# Side-chain swaps in a minibinder against a Pseudomonas transcriptional regulator

The target is a transcriptional regulator from Pseudomonas, or possibly one domain of it.

Target sequence: MQTTLKSAAELGELIRRARKAQNIRQDDAAGSIGVSENFLGKVERGSESVQWGKLFQVLDGLGLRLIVDLPDEVEKLPGEPEA

Starting binder sequence: SNYIDIYINIKEEKVGDNTYIFRLFLSSEDSKEVEIASFTYVKKKGKSSKKDRKAYRFILKLAKIAKKQGKKSVELDKELFIEFFKIIAELNNQ

In silico complex, binder last:
């Protein structure tokens, strides 16, 4: 059974692999993205205490798109959002 | 295209009369799906936690965006990304 504690680590690993697949050094990537090398390192290691705006900046700078695939029948869910 | 796509696949399962489980999976073309969050939505007023209702409402928001575009998916811009990951963090902070 997997715990939910791996979500930041899984995203961080994907980010690191994307950077390495492009043959970009961590310091060069951080400079191009506009974040510190220390911050990019924390992201790649899966730190859960990151600024989400800077995390998006990392994804965008590496050409990573985050795409949410929706279930077919969300509209059929019986439910009343609380006002 | 030079983009690398990271997918969040949202799967829904009815598990009771008024109860639904949503599971969110992270994947890419080069990796297996990994569950990053889950929540339960109960259609009865006051039966779902505040964080679960927020998560459900966000999924409905994305569904409306996708439907307006004639699609089954949404690429997250900065604002949607921030909202999404705040919700994920709240769901996982138990």
């Amino acid at each position: 059974m997997q715990t939910t504690l791996k979500s930041a680590a899984e995203l961080g690993e994907l980010i690191r692999r994307a950077r390495k697949a492009q043959n970009i050094r961590q310091d060069d990537a951080a400079g191009s993205i506009g974040v510190s090398e220390n911050f990019l390192g924390k992201v790649e290691r899966g730190s859960e205490s990151v600024q989400w705006g800077k995390l998006f900046q990392v994804l965008d700078g590496l050409g990573l798109r985050l795409i949410v695939d929706l279930p077919d029948e969300v509209e059929k869910l019986p439910g009343e959002p609380e006002a | 295209s030079n983009y690398i796509d990271i997918y969040i696949n949202i799967k829904e399962e009815k598990v009771g009369d008024n109860t639904y489980i949503f599971r969110l999976f992270l994947s890419s073309e080069d990796s297996k799906e990994v569950e990053i969050a889950s929540f339960t939505y109960v259609k009865k007023k006051g039966k779902s936690s505040k964080k679960d209702r927020k998560a459900y409402r966000f999924i409905l928001k994305l569904a409306k965006i996708a439907k307006k575009q004639g699609k089954k998916s949404v690429e997250l811009d900065k604002e949607l990304f921030i909202e999404f990951f705040k919700i994920i963090a709240e769901l996982n902070n138990q």

All structures and binding outcomes described here come from computation, not experiment.

(1) The Ile4Tyr/Ile6Trp/Phe85Leu variant is predicted to be less able to bind than the starting design. In the binder's first strand, Tyr4 loses target Ala18 and the backbone hydrogen bond to Gly63, while Trp6 reaches target Leu11, Ile15 and Leu59 but leaves Leu66. Binder Leu85, in the second helix, also loses target Leu66. Larger rings may disturb the strand's fit, although no swap is tested alone. The starting design remains the current lead.

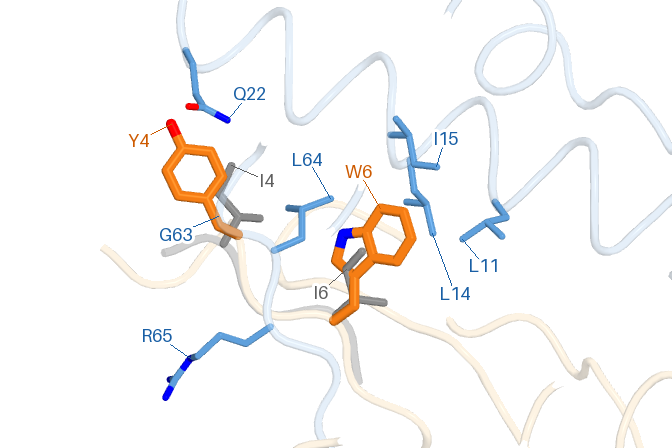
Ile6Trp and Ile4Tyr, with old side chains in gray and new ones in orange, beside target Leu11, Leu14, Ile15, Gln22 and Leu64 in blue. In every panel, a dashed line is a polar contact in that particular model; the description keeps to bonds found in a majority of the models.

(2) Incorporating Leu26Ile/Ser28Asp is expected to boost affinity. Ile26, in the binder's second strand, keeps leucine's contacts with target Glu10, Leu11 and Leu14. In the following loop, Asp28 still rests against target Leu14 and adds a salt bridge to Arg17, which neutral serine cannot form. This charge pairing is a plausible source of the gain, and both swaps enter the current lead.

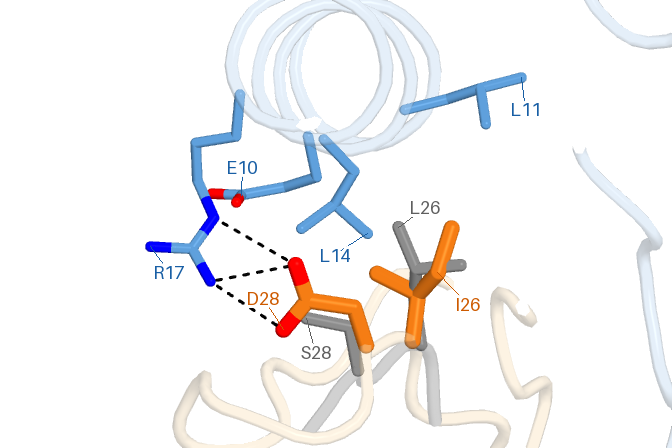
Leu26Ile and Ser28Asp with target Glu10, Leu11, Leu14 and Arg17.

(3) Under Ser31Gln/Lys45Val, modelled binding is worse. Binder Ser31 grazes target Leu14 and Arg17, and binder Lys45 lies against target Ala83, but neither replacement keeps a lasting contact. The salt bridge from binder Arg57 to target Glu80 also disappears, suggesting a looser hold on the target's C-terminal tail.

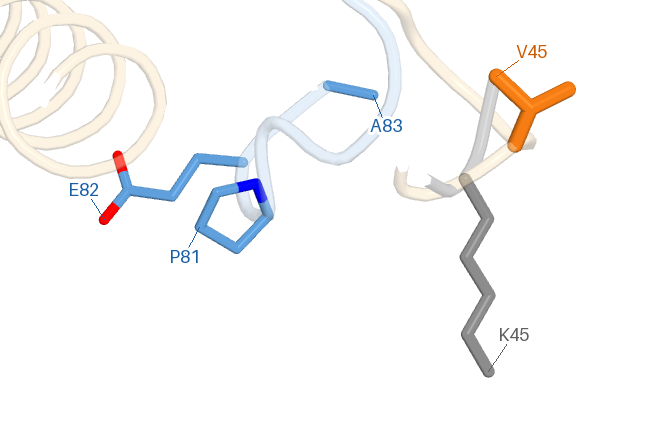
Lys45Val with target Pro81, Glu82 and Ala83.

(4) For Ile26Val/Ser27Ile/Asp77Leu, the prediction is that binding worsens greatly. The shorter Val26 loses target Leu11 and only skims Glu10 and Leu14, and binder Phe81 parts from target Trp52. Binder positions 27 and 77 have little contact before or after, so poorer packing at position 26 is the likeliest explanation.

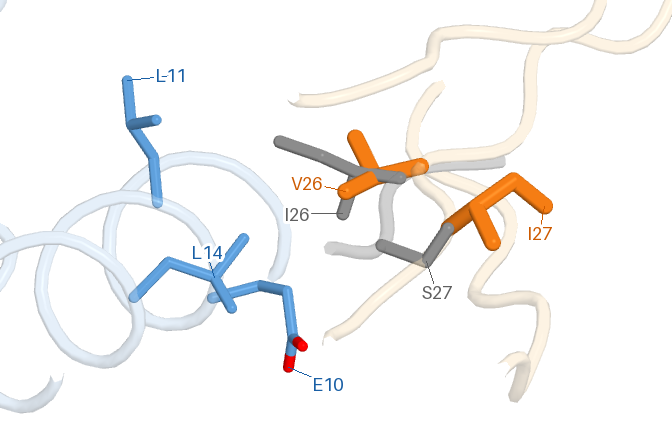
Ile26Val and Ser27Ile with target Glu10, Leu11 and Leu14.

(5) The Ile10Leu/Glu12Asn/Lys45Phe variant is expected to bind about as well as the current lead. Binder Leu10 keeps the backbone hydrogen bond to target Asp69 and the packing against Pro71, but loses Val68. Asn12 draws back from target Pro71, and Phe45 leaves target Ala83. These losses seem to cost little, but the candidate is not carried forward.

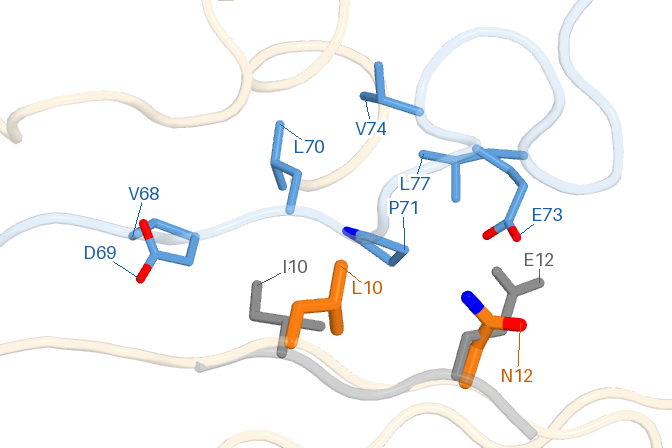
Ile10Leu and Glu12Asn with target Val68, Asp69, Pro71 and Leu77.

(6) Incorporating Asp5Ile/Phe85Tyr is predicted to leave affinity essentially unaltered. Binder Ile5 still meets target Ile67 but gives up the salt bridge to Arg65. Binder Tyr85 keeps an aromatic ring against target Trp52 and trades Leu11 for Leu55. Either both swaps are tolerated or their effects cancel. The current lead stands.

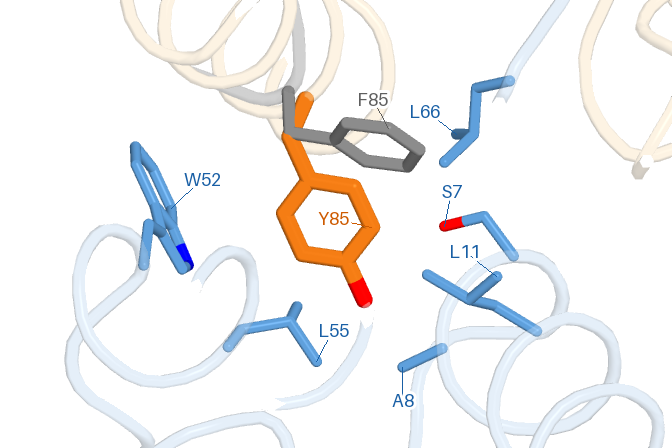
Phe85Tyr with target Leu11, Trp52, Leu55 and Leu66.

(7) Under Tyr20Asn/Ile26Met, computed binding is worse. Binder position 20 has no persistent contact in either model, and Met26 meets target Glu10, Leu11 and Leu14 just as isoleucine does. Contacts along the target's tail are both gained and lost, leaving no clear explanation. Flexible methionine may fit less snugly than β-branched isoleucine, which also suits a strand better.

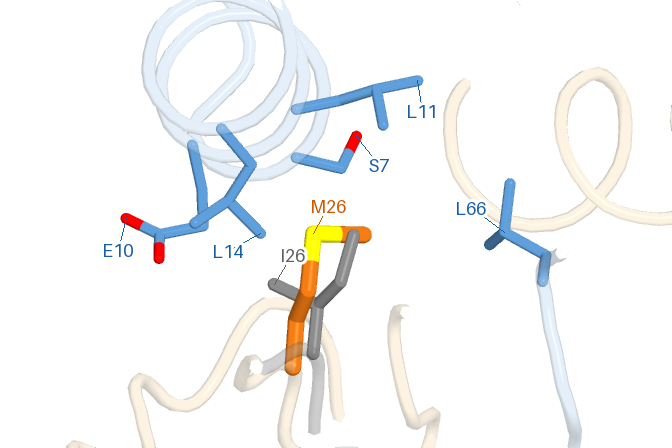
Ile26Met with target Ser7, Glu10, Leu11 and Leu14.

(8) For Asp28Ile/Lys44Leu/Arg57Lys, the modelled consequence is that binding worsens. Binder Ile28 stays against target Leu14 but cannot pair with Arg17. Binder Lys57 retains a positive charge yet loses the salt bridge to target Glu80, and Leu44 gives up only a faint contact with target Pro81. The missing charge pairs probably contribute, as may reduced packing elsewhere on target Leu11 and Leu14.

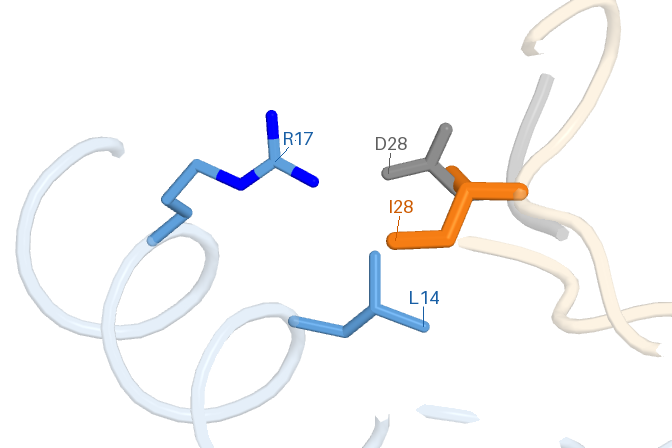
Asp28Ile with target Leu14 and Arg17.

(9) The Ile4Gln/Leu62Phe/Asn92Phe variant is expected to bind less tightly than the current lead. Binder Ile4 nestles against target Ala18, Gln22 and Leu64 and forms backbone hydrogen bonds with Gly63 and Arg65, whereas Gln4 makes only glancing contact here. Phe62 keeps leucine's partners, target Val68 and Leu70, and Phe92 settles against target Thr3 and Thr4. The loosened strand end is the most visible change, but it cannot be assigned to one swap.

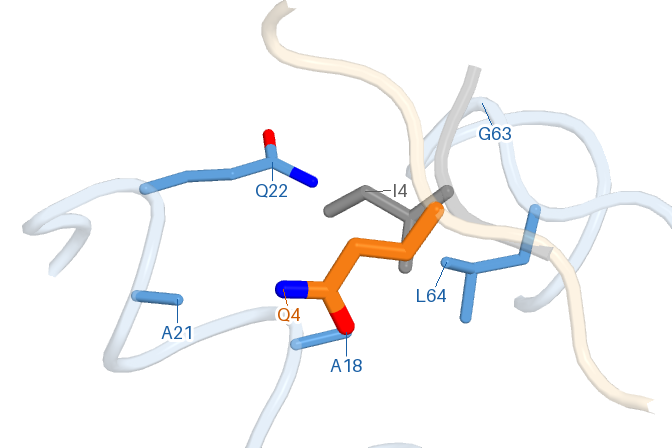
Ile4Gln with target Ala18, Gln22, Gly63 and Leu64.

(10) Incorporating Ile4Gln/Glu29Ser is predicted to make little difference to affinity. Binder Gln4 again loses isoleucine's packing but now keeps the backbone hydrogen bond to target Arg65. Binder position 29 has no stable contact before or after. Glutamine thus seems tolerable at position 4, which points to Leu62Phe, Asn92Phe or the combination of swaps as the difficulty in candidate 9. The current lead is unchanged.

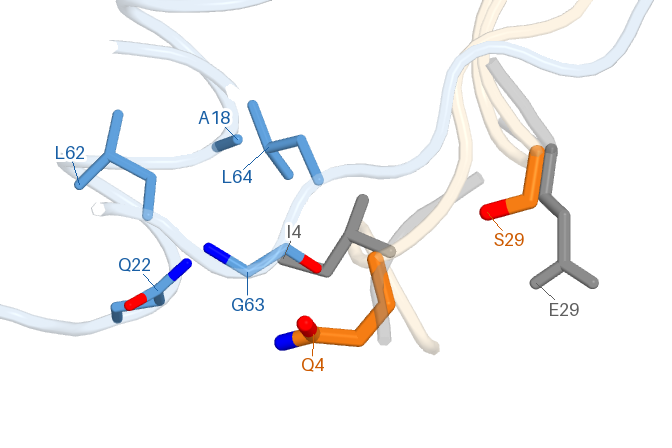
Ile4Gln and Glu29Ser, shown with target Ala18, Gln22, Gly63 and Leu64.

(11) Under Ile36Thr/Phe81Val/Phe85Tyr, predicted binding is worse. Phe81, in the binder's second helix, spans target Trp52, Leu55, Phe56, Leu59 and Leu66, while valine reaches only Phe56 and Leu66. Thr36, in the binder's third strand, keeps target Ser7 but loses Glu10. Since Phe85Tyr appears tolerated in candidate 6, the underfilled hydrophobic patch and the change at position 36 are the likelier causes.

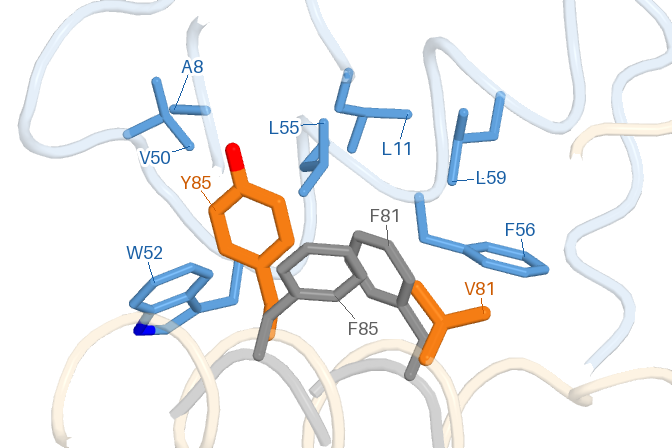
Phe81Val and Phe85Tyr with target Leu11, Trp52, Leu55, Phe56 and Leu59.

(12) For Ile6Leu/Asp28Glu/Ile36Val, the computed result is that binding worsens sharply. Binder Leu6 exchanges target Leu14 for Leu64, Glu28 loses the salt bridge to target Arg17 despite keeping its charge, and Val36 no longer reaches target Glu10. Each swap is conservative, yet each gives up contact with the target's N-terminal helix, suggesting that side-chain length and branching matter there.

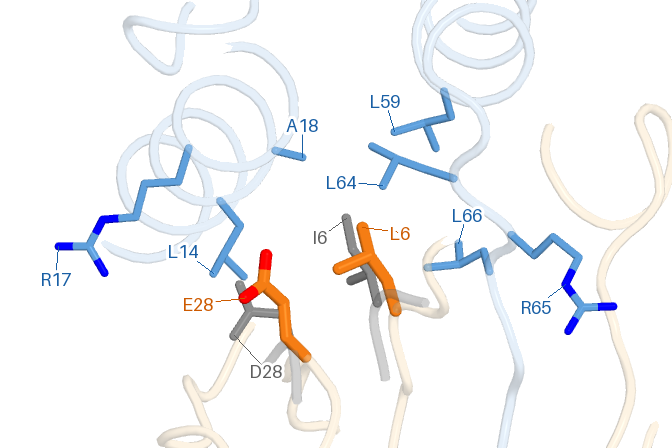
Ile6Leu and Asp28Glu with target Leu14, Arg17, Leu64 and Leu66.

(13) The Lys78Arg/Ala89Asp variant is expected to bind about as tightly as the current lead. Binder Arg78 lies against target Phe56 as lysine does, consistent with their similarly long, positively charged side chains. Binder Asp89 gains contact with target Leu5, without evident benefit. Neither swap is retained.

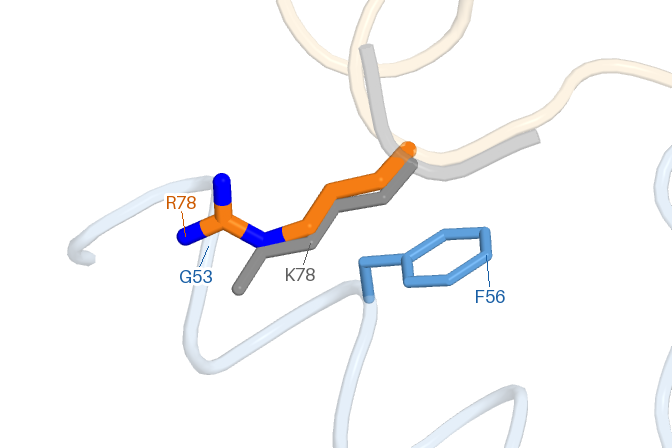
Lys78Arg with target Gly53 and Phe56.

(14) Incorporating Asp30Thr/Ile36Glu is predicted to reduce affinity. Binder position 30 only brushes target Arg17 in either form. Glu36 leaves target Glu10 and forms hydrogen bonds with Lys6 and Ser7, while binder Ile26 loses target Leu11 and Leu14 and binder Phe85 loses Leu11. The new polar contacts apparently do not repay the lost hydrophobic packing.

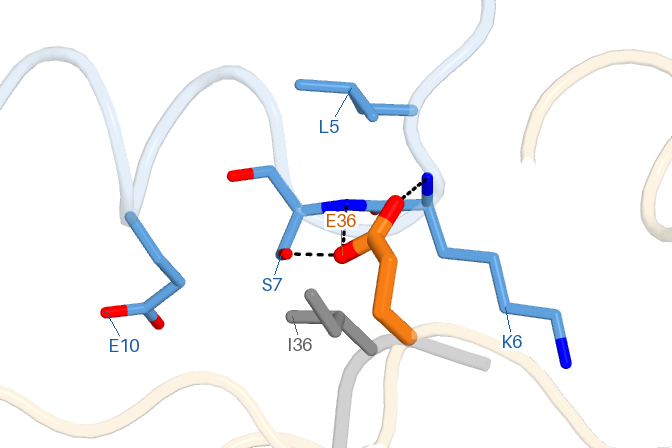
Ile36Glu with target Leu5, Lys6, Ser7 and Glu10.

(15) Under Ile36Ala/Ile59Arg/Leu62Val, modelled binding is far worse. The small binder Ala36 loses target Glu10 and scarcely reaches Ser7. In the binder's first helix, Arg59 and Val62 keep their predecessors' partners, and Arg59 adds target Leu77. However, binder Ile10 loses target Val68, Pro71 and its backbone hydrogen bond to Asp69. Disruption in separate regions may account for the size of the drop.

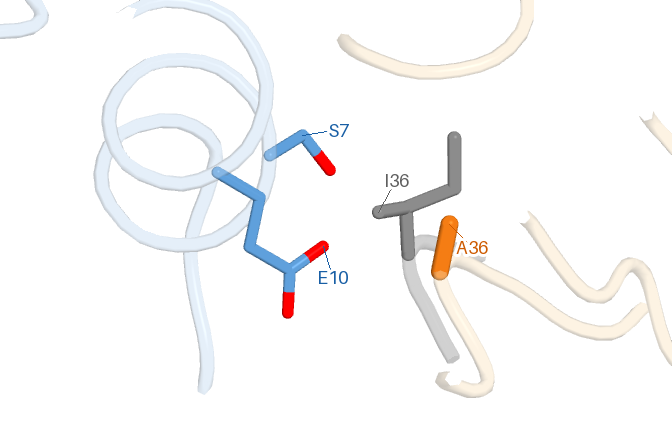
Ile36Ala with target Ser7 and Glu10.

(16) For Asn9Thr/Lys43Asn/Lys86Glu, the prediction is that binding improves. Binder loop residue Asn43 keeps target Pro78 and adds a hydrogen bond to the Gly79 backbone, while binder Leu60 gains target Leu77. Position 9 remains marginal at target Asp69, and Glu86 largely withdraws from target Trp52. A better hold on the tail, whose backbone offers partners for an amide, may explain the gain. All three swaps join the current lead.

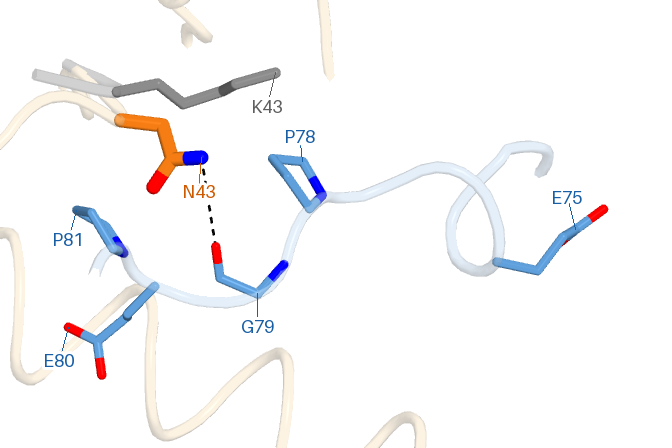
Lys43Asn with target Pro78, Gly79 and Glu80.

(17) The Ser31Thr/Asn92Asp variant is expected to bind more tightly than the current lead. Both original residues make only faint contact. Binder Thr31, with its extra methyl group, rests against target Arg17, and Asp92 meets target Leu5 and hydrogen-bonds to the Lys6 backbone. A carboxylate generally suits the free backbone NH groups at the start of a helix, though either swap could supply the gain. Both are carried forward.

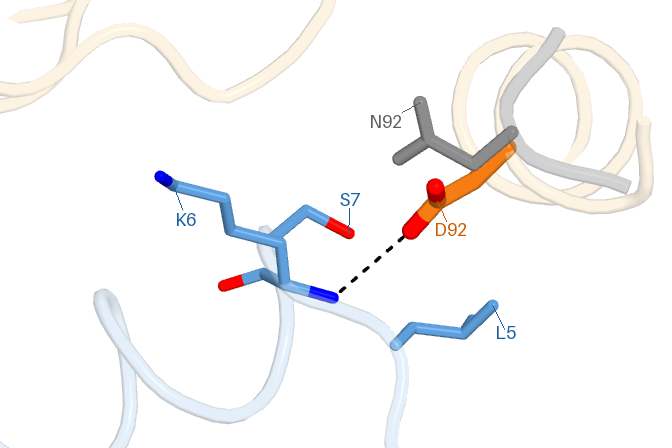
Asn92Asp with target Leu5, Lys6 and Ser7.

(18) Incorporating Tyr20Gln/Lys78Phe is predicted to lower affinity. In the current lead, binder Tyr20 lies against target Leu77 and Pro78, which glutamine hardly reaches, and binder Tyr56 also loses Leu77 in this candidate. Phe78 keeps target Phe56 and adds Gly53, but binder Ile82 loses Gly53. Removing an aromatic surface from the tail may be the main cost. The swaps are not kept.

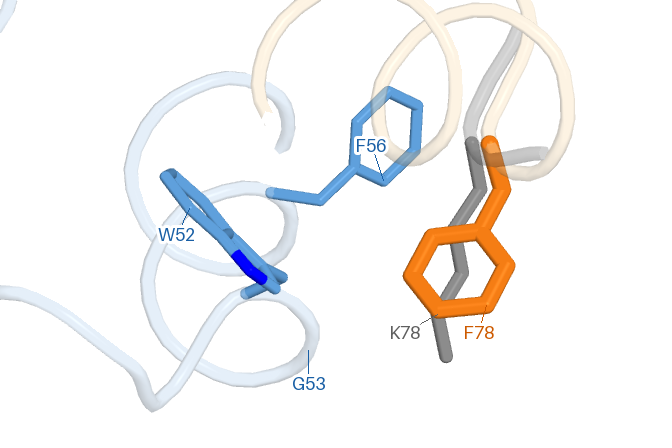
Lys78Phe with target Trp52, Gly53 and Phe56.

The best design overall is candidate 17, which carries Asn9Thr/Leu26Ile/Ser28Asp/Ser31Thr/Lys43Asn/Lys86Glu/Asn92Asp. It is predicted to bind far better than the starting design, and its interface is modelled with confidence.

Final binder sequence: SNYIDIYITIKEEKVGDNTYIFRLFISDEDTKEVEIASFTYVNKKGKSSKKDRKAYRFILKLAKIAKKQGKKSVELDKELFIEFFEIIAELDNQ

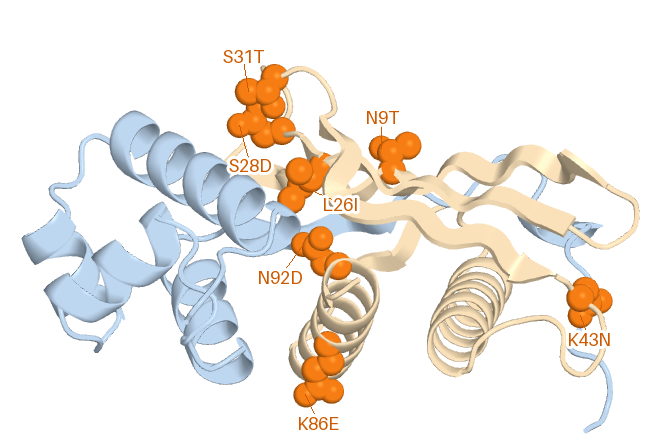
The final complex, with the target in pale blue, the binder in pale orange and side chains that differ from the start as orange spheres.

The predictions favor a binder that pairs backbone to backbone with the target strand spanning Leu64 to Asp69, using binder positions 4, 6, 8, 10, 74 and 76, and surrounds it with hydrophobic side chains. Against the target's N-terminal helix, they favor isoleucine at binder positions 6, 26 and 36. The patch around target Trp52 appears to suit aromatic rings at binder positions 81 and 85, as target Leu77 and Pro78 suit binder Tyr20.

At the rim, the favored binder residues are polar and closely matched in reach: Asp28 and Thr31 at target Arg17, Asn43 at the target Gly79 backbone, Arg57 at target Glu80, and Asp92 at the target Lys6 backbone. Binder positions 4, 5, 10 and 12 tolerate some change. The predictions argue against smaller side chains at positions 26, 36 and 81, against replacing Asp28 even with glutamate, and against trading hydrophobic packing for polar contacts. Because every candidate combines swaps, these preferences for single positions remain inferences.